How does a helical minibinder hold on to a surface made largely of oily and aromatic side chains, with arginines among them? That is the problem posed by this site on a porin from Phyllobacteriaceae, which spans several β-strands and a loop. The changes in binding described here, like the structures, are computed predictions that no measurement has confirmed.

The target sequence is: MATTAIALAMGGAASAADFQEKFEGTKPAVSGFNGKIEFGYINTDIDSGDDADGAYGVGSFSAPLGDQFGIQVDAGLARLDSAVDVTLAGIAAHGFWRDPDRGLLGGYAQYSRLSSGGPDANIFRLGAEGEIYLDRVSLEGFAGADIVDGSSDNETYFSGDFTAAFYATDNFRISGGIGHQFNETFGKVGAEAMLPFASNNVALFADGNFGSDYQTYRAGLRIYFGESGKSLLARHREDDPRTRLLDFFALGGAFNTPSVGGGSEEGGGSEEGGGGSEEGGGAPT

The starting binder, which has three helices and serves as the first baseline, is: DELEELQEEVSEILDDAEEKFHDSLEDFFDELKDDVEDAYDSDDDDIFTFFLSSFTPEDVQQLRDLISEATDAAFEYLSEVSMAALEAEFSR

In silico complex, binder last:
């Protein structure tokens, strides 16, 4: 898969470069065929329930659709170890307008399946996403709905977030924001830094999400495919929108939502949802 | 002295995190390989089964190798940056 994805991206980029020469006076919404792979570790500390930790992977591919539009598809999988094993699988698509000097506005659709000790839950996320580019700051937002088809009944939840990101250098970004999903409001912080390799295509990231009863941490790496040598800032404004498929604050809230995760009676679904003591197998020191 | 103690503590934290990260990724890719093998023989028309059936265990191995190599490089860099940051702070 990774070798095949790299070869396809390189072949597509060569063909697109020939065509794009005719449009050199404008910046396209997506600069060429590109993609990324993200792998990370997740740890969720739940005050009133079992902790969860595990690994996840997401692959994304983006392509230009004319000069002013782009598409992106995502696919991903997360496997978490808690009182029971939890698997989340998902696919998503973005369709968007973008001016790399100004911002992005797009639609987003996602289908996910969460498997745990009970019947599977199916989660559809639909919404709109936007980005505003202000020199070294990007403002990022999403608003939509999560439609959960779980074991007991269907539930619909509002999903939204807002993030302000500051690129301290072209290859290092820090961010902060707030979000709301599955009746839980949380704060968020993050950082991402490109490693100083010749291709400038591997980045490290770390994120934290802090609800009243949950704290979720992620850390991992992203491998960007497509044009080599691009800065992190340029990749984020010229190539992909940010991936939302396995946004783990959704997973953390979902675990305590009775219609989705089958959590404890007290740990589900409220904006004040619970966090727990750590019992997971992941034991950082 | 105090710098060296903090550097050693940070180094131990990073080594522990790296080991845990690798263990978690190995478990992840072992399960993914099994899922790909199961999807090939499956009669399900589920969209995730269809997606997985387009890959081979060799694809999973190549991805595992790629991520493992990137992980090694990433932790080496993170250690170097962490040590340099501590030295800069204690030099002020």
């Amino acid at each position: 898969m990774a070798t095949t994805a790299i070869a396809l991206a390189m072949g597509g980029a060569a063909s697109a470069a020939d065509f794009q020469e005719k449009f050199e006076g404008t910046k396209p919404a997506v600069s060429g065929f590109n993609g990324k792979i993200e792998f990370g570790y997740i740890n969720t500390d739940i005050d009133s329930g079992d902790d969860a930790d595990g690994a996840y992977g997401v692959g994304s591919f983006s392509a230009p659709l004319g000069d002013q539009f782009g598409i992106q598809v995502d696919a991903g999988l997360a496997r978490l170890d808690s009182a029971v094993d939890v698997t989340l699988a998902g696919i998503a698509a973005h369709g968007f307008w973008r001016d790399p000097d100004r911002g992005l506005l797009g639609g987003y659709a996602q289908y996910s399946r969460l498997s745990s000790g009970g019947p599977d839950a199916n989660i559809f996320r639909l919404g709109a996403e936007g980005e505003i580019y202000l020199d070294r700051v990007s403002l990022e937002g999403f608003a939509g709905a999560d439609i959960v088809d779980g074991s007991s009944d269907n539930e619909t939840y509002f999903s939204g977030d807002f993030t302000a990101a500051f690129y301290a250098t072209d290859n290092f970004r820090i961010s902060g924001g707030i979000g709301h999903q599955f009746n839980e409001t949380f704060g968020k912080v993050g950082a991402e830094a490109m490693l100083p390799f010749a291709s400038n295509n591997v980045a490290l990231f770390a994120d934290g999400n802090f609800g009243s009863d949950y704290q979720t941490y992620r850390a991992g790496l992203r491998i960007y495919f497509g044009e080599s040598g691009k800065s992190l800032l340029a990749r984020h404004r010229e190539d992909d929108p940010r991936t939302r498929l396995l946004d783990f604050f959704a997973l953390g809230g979902a675990f305590n939502t009775p219609s989705v995760g089958g959590g404890s009676e007290e740990g589900g679904g409220s904006e004040e949802g619970g966090g727990g003591s750590e019992e997971g197998g992941g034991a950082p020191t | 002295d105090e710098l060296e103690e903090l550097q050693e503590e940070v180094s131990e934290i990073l080594d522990d995190a790296e080991e845990k990260f690798h263990d978690s990724l190995e478990d992840f890719f072992d399960e993914l390989k099994d899922d790909v093998e199961d999807a090939y023989d499956s009669d399900d028309d589920d969209i995730f089964t269809f997606f997985l059936s387009s890959f081979t265990p060799e694809d999973v191995q190549q991805l595992r190798d790629l991520i493992s190599e990137a992980t090694d490089a990433a932790f080496e860099y993170l250690s170097e940056v962490s040590m340099a940051a501590l030295e800069a702070e204690f030099s002020r």

How does the D16→K + F48→E variant compare with the baseline? Its predicted affinity falls short. In helix 2, F48 covers target A89, G90, I91, Y111 and R113. Glutamate forms a salt bridge with R113 and still reaches A89, but gives up the rest, probably a poor trade on a mostly nonpolar patch. Position 16 makes no lasting contact either way.

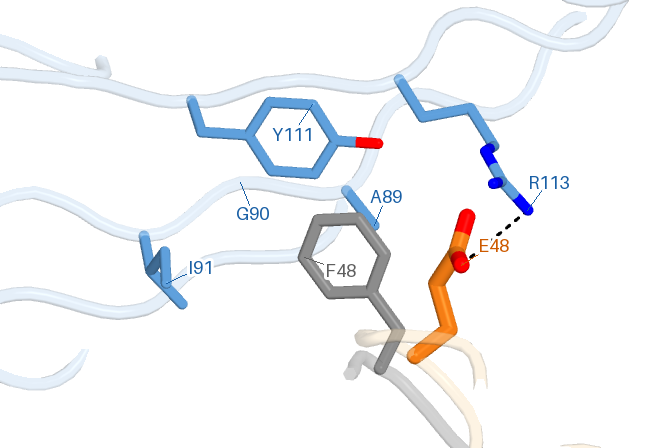
F48→E beside target A89, G90, I91, Y111 and R113, with the old side chain gray, the new one orange and target residues blue. Dashes in these pictures mark polar contacts in a single prediction; the description keeps to bonds found in a majority of the models.

What does L25→R + E31→G do to the interaction? It tightens it greatly in the prediction, and this variant becomes the baseline. Both positions lie in helix 1. R25 rests against target F39 as leucine did, while G31 replaces glutamate's contact with target R79 by a backbone hydrogen bond. Removing the side chain may let R79 approach the helix, but neither substitution is tested alone.

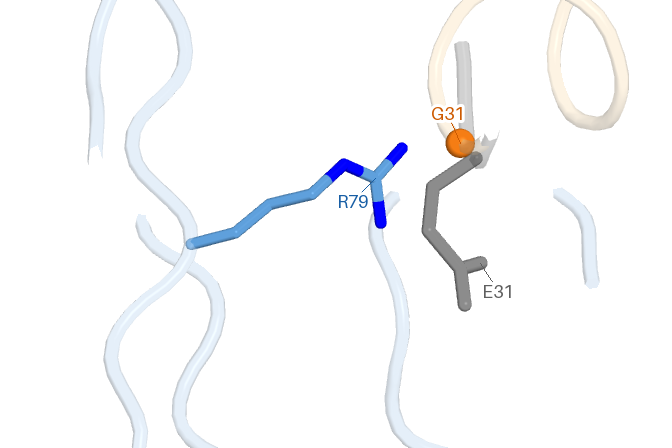
E31→G with target R79.

Is there any binding benefit from L32→Q + V36→I + D38→E? None; the set is a large predicted liability, and the binder cannot be placed with confidence. In the baseline, L32 grazes target L77 and R79, while its helix 1 neighbors V36 and D38 make no lasting contact. Polar glutamine may suit L77 poorly, though so faint a contact hardly explains the size of the loss.

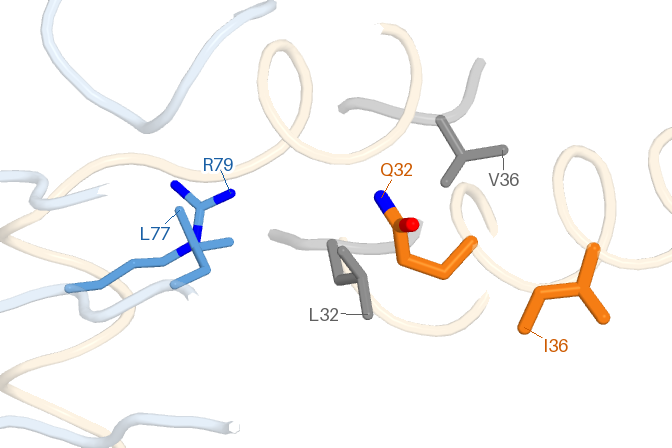
L32→Q + V36→I laid onto the baseline's pose, near target L77 and R79.

Where does H22→N + L32→F + R92→Q stand against the baseline? It outperforms it in predicted affinity and is carried forward. F32 settles against target L77, which leucine only brushed, although binder L63 loses touch with target I37. Positions 22 and 92 have no regular partner before or after, so the larger hydrophobic ring is the likeliest contributor, though it is not isolated.

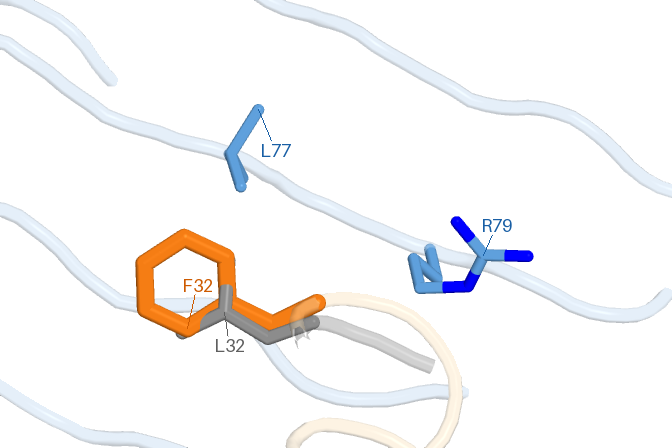
L32→F with target L77 and R79.

How does I13→E + A73→K + A74→T affect the interaction? It is predicted to loosen it severely, leaving no reliable binding arrangement. The helix 3 alanines A73 and A74 sit against target F197 and L204, respectively, where charged or polar replacements may fit badly. I13 has no lasting target contact, but glutamate there could disturb the binder's own fold.

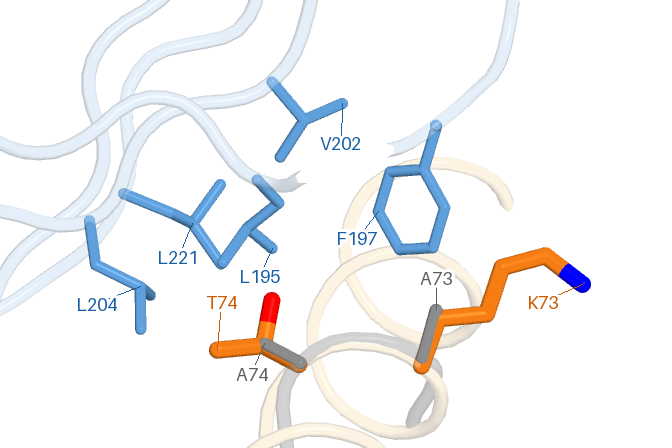
A73→K + A74→T laid onto the baseline's pose, near target L195, F197, V202, L204 and L221.

Does binding gain from F21→Y + F29→L + A73→M? No, it suffers heavily in the prediction. In helix 1, Y21 adds a hydrogen bond to the backbone of target F39 and exchanges contact with target Y41 for L221, but L29 no longer holds F39 as phenylalanine did. M73 stays against target F197, and binder L63 regains target I37. The lost aromatic contacts may outweigh these gains.

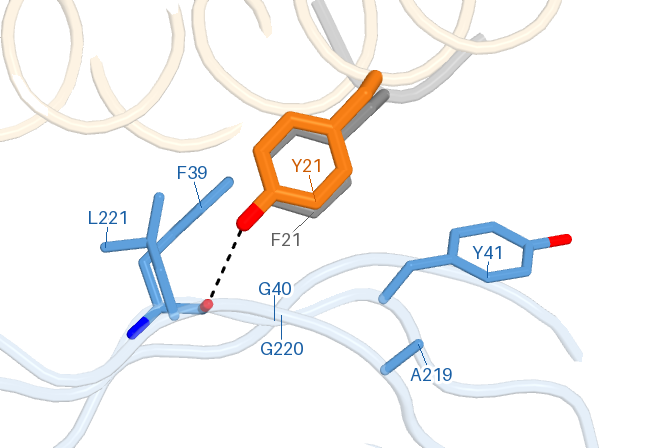
F21→Y with target F39, G40, Y41, A219, G220 and L221.

How does F51→M + S54→D + F55→L measure up? It falls far below the baseline in predicted affinity, with no dependable placement. Of these binder residues, only F51 in helix 2 has a regular partner, target A75. Flexible methionine may cover that small side chain less well than a ring, and the other substitutions could unsettle the end of the helix.

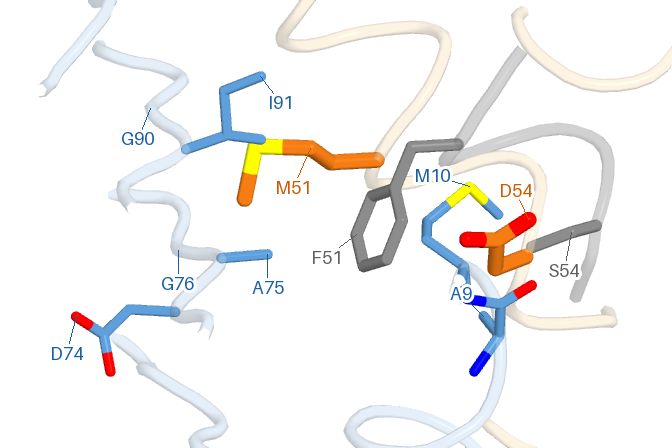
F51→M + S54→D laid onto the baseline's pose, near target residues including A75, G76, G90 and I91.

What happens to the interaction with F51→V + I67→W + A70→L? The prediction is much weaker binding and an uncertain position on the target. Valine shortens the side chain that meets target A75. Meanwhile, helix 3 gains bulk where I67 meets target F39 and A70 meets target L221 and I223. All the replacements are hydrophobic, which suggests a problem of shape.

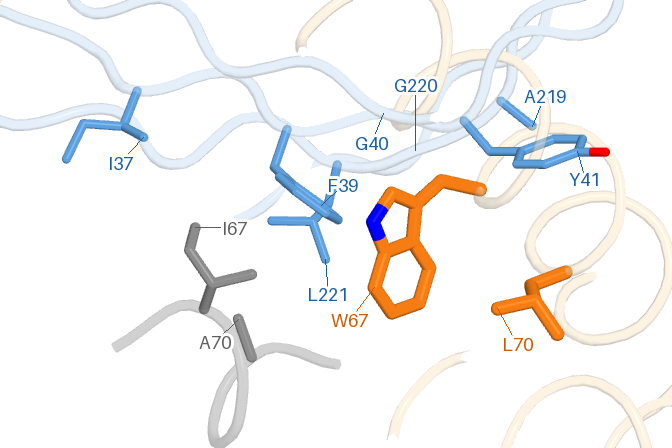
I67→W + A70→L laid onto the baseline's pose, near target residues including I37, F39, G220 and L221.

Is anything gained from F32→N + S91→A? No, the pair carries a large predicted cost, and the binder shifts on the target. N32 hydrogen-bonds to target R79 but abandons the ring's contact with target L77. Binder position 91 has no regular partner either way, so the lost nonpolar contact is the more plausible cause.

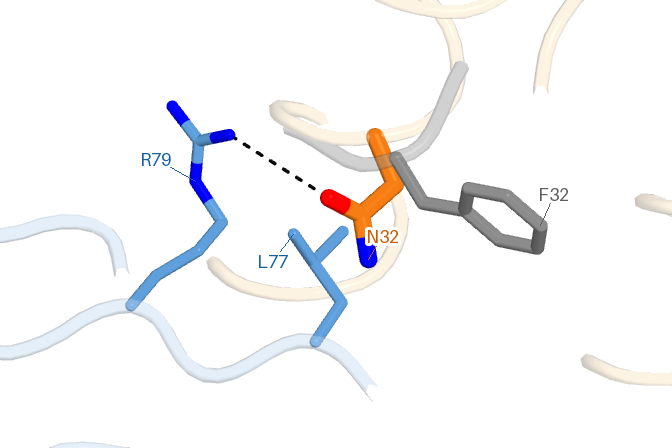
F32→N with target L77 and R79.

How does F32→N + A84→E compare in affinity? It is predicted to fall short of the baseline. N32 again trades target L77 for a hydrogen bond to target R79, and binder position 84 stays out of steady contact. The G31 backbone also bonds to R79, while binder I47 loses target I91. The added hydrogen bonds apparently do not repay the lost packing.

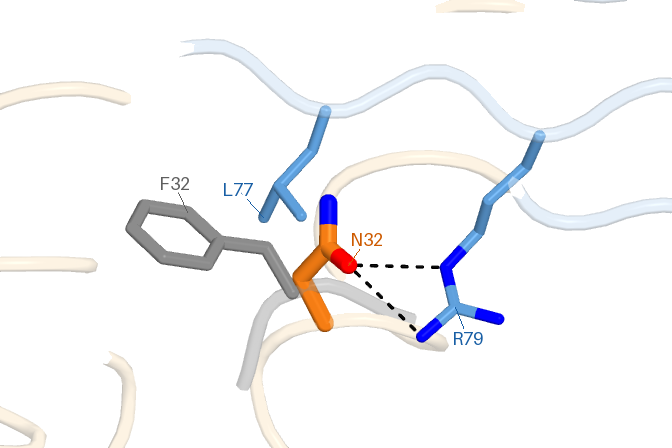
F32→N beside target L77 and R79.

What does R25→F + F48→D + I67→K do to binding? It weakens it sharply in the prediction, and no trustworthy complex emerges. Aspartate removes the F48 ring from the patch around target I91 and Y111, while lysine puts a charge where I67 meets target F39. Either could be costly, so little can be said about phenylalanine at position 25, which also faces F39.

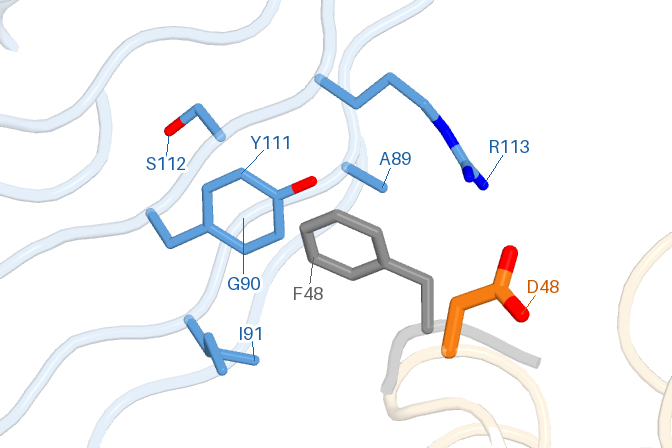
F48→D laid onto the baseline's pose, near target A89, G90, I91, Y111, S112 and R113.

Any benefit from F32→N + L52→F? None; predicted binding is far weaker, and the binder moves. F52 in helix 2 presses against target L77, which leucine only skimmed, but N32 makes just glancing contact with L77 and target R79. A ring arriving from this direction does not appear to substitute for F32.

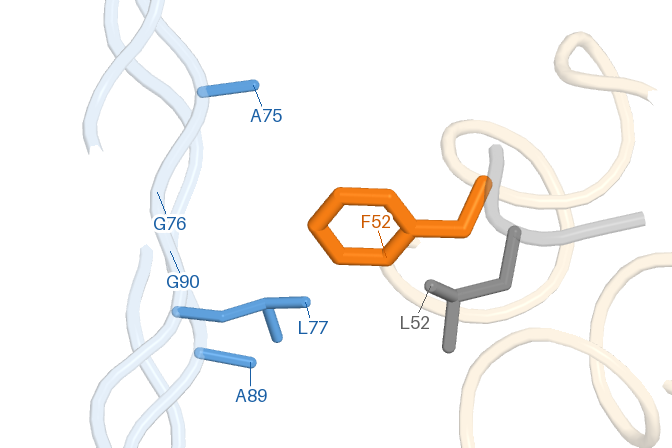
L52→F with target A75, G76, L77, A89 and G90.

How does the F32→N + A74→T variant fare? It trails the baseline badly in predicted affinity and cannot be positioned reliably. It removes the ring from target L77 and puts a branched, polar side chain where alanine meets target L204. Both variants containing T74 lose a dependable placement, which suggests a tight fit there, though each has other substitutions.

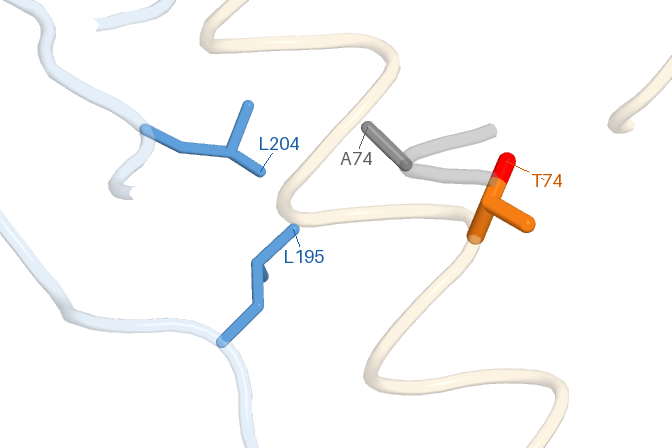
A74→T laid onto the baseline's pose, near target L195 and L204.

What is the effect of G31→P + F48→L + F55→I? The interaction is predicted to loosen greatly, and the binder's position becomes uncertain. G31 only brushes target R79 in this baseline, but proline could kink helix 1 right beside F32. Leucine probably covers less of the patch around target I91 and Y111 than F48 does, while F55 has no regular target partner to lose.

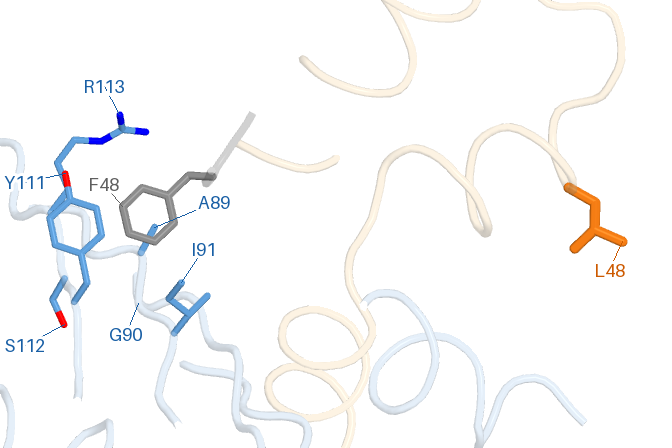
F48→L laid onto the baseline's pose, near target A89, G90, I91, Y111, S112 and R113.

Which design comes out best? It is the one carrying L25→R + E31→G and H22→N + L32→F + R92→Q, with a confidently modelled interface and far stronger predicted binding than the start.

Its sequence is: DELEELQEEVSEILDDAEEKFNDSREDFFDGFKDDVEDAYDSDDDDIFTFFLSSFTPEDVQQLRDLISEATDAAFEYLSEVSMAALEAEFSQ

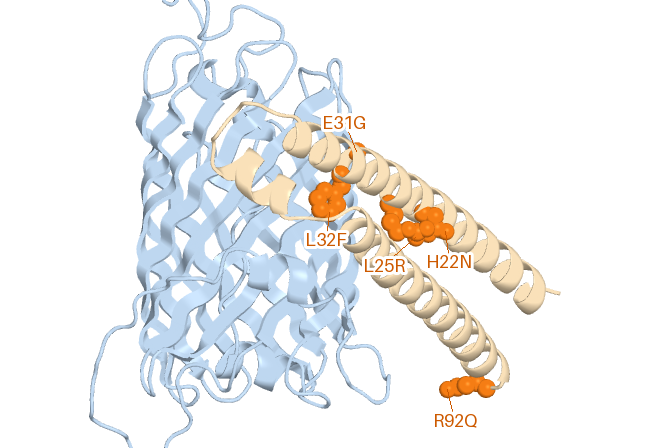
The whole final complex, with the target pale blue, the binder pale orange and side chains that differ from the start as orange spheres.

What does this target want from a binder? The predictions favor broad aromatic coverage of its strands. In helix 1, F21, F28 and F29 gather around target F39, joined by R25, while F28 and F32 cover target L77, with a small G31 near target R79. In helix 2, I47 and F48 cover target I91 and Y111, and F51 meets target A75. Helix 3 offers hydrophobic L66, I67, Y77 and L78, with alanines at 70, 73 and 74, to the surface running from target F39 through I223 and L204 to the L195–F197 loop. Binder D35 and D46 form salt bridges with target R79 and R113, respectively, alongside this packing.

Because substitutions come in groups, the warnings are inferences. The predictions favor keeping the interface rings over trading them for hydrogen bonds, salt bridges or smaller side chains, most consistently at binder positions 32 and 48. They also argue against extra bulk or charge on the contact face of helix 3, and against proline within helix 1.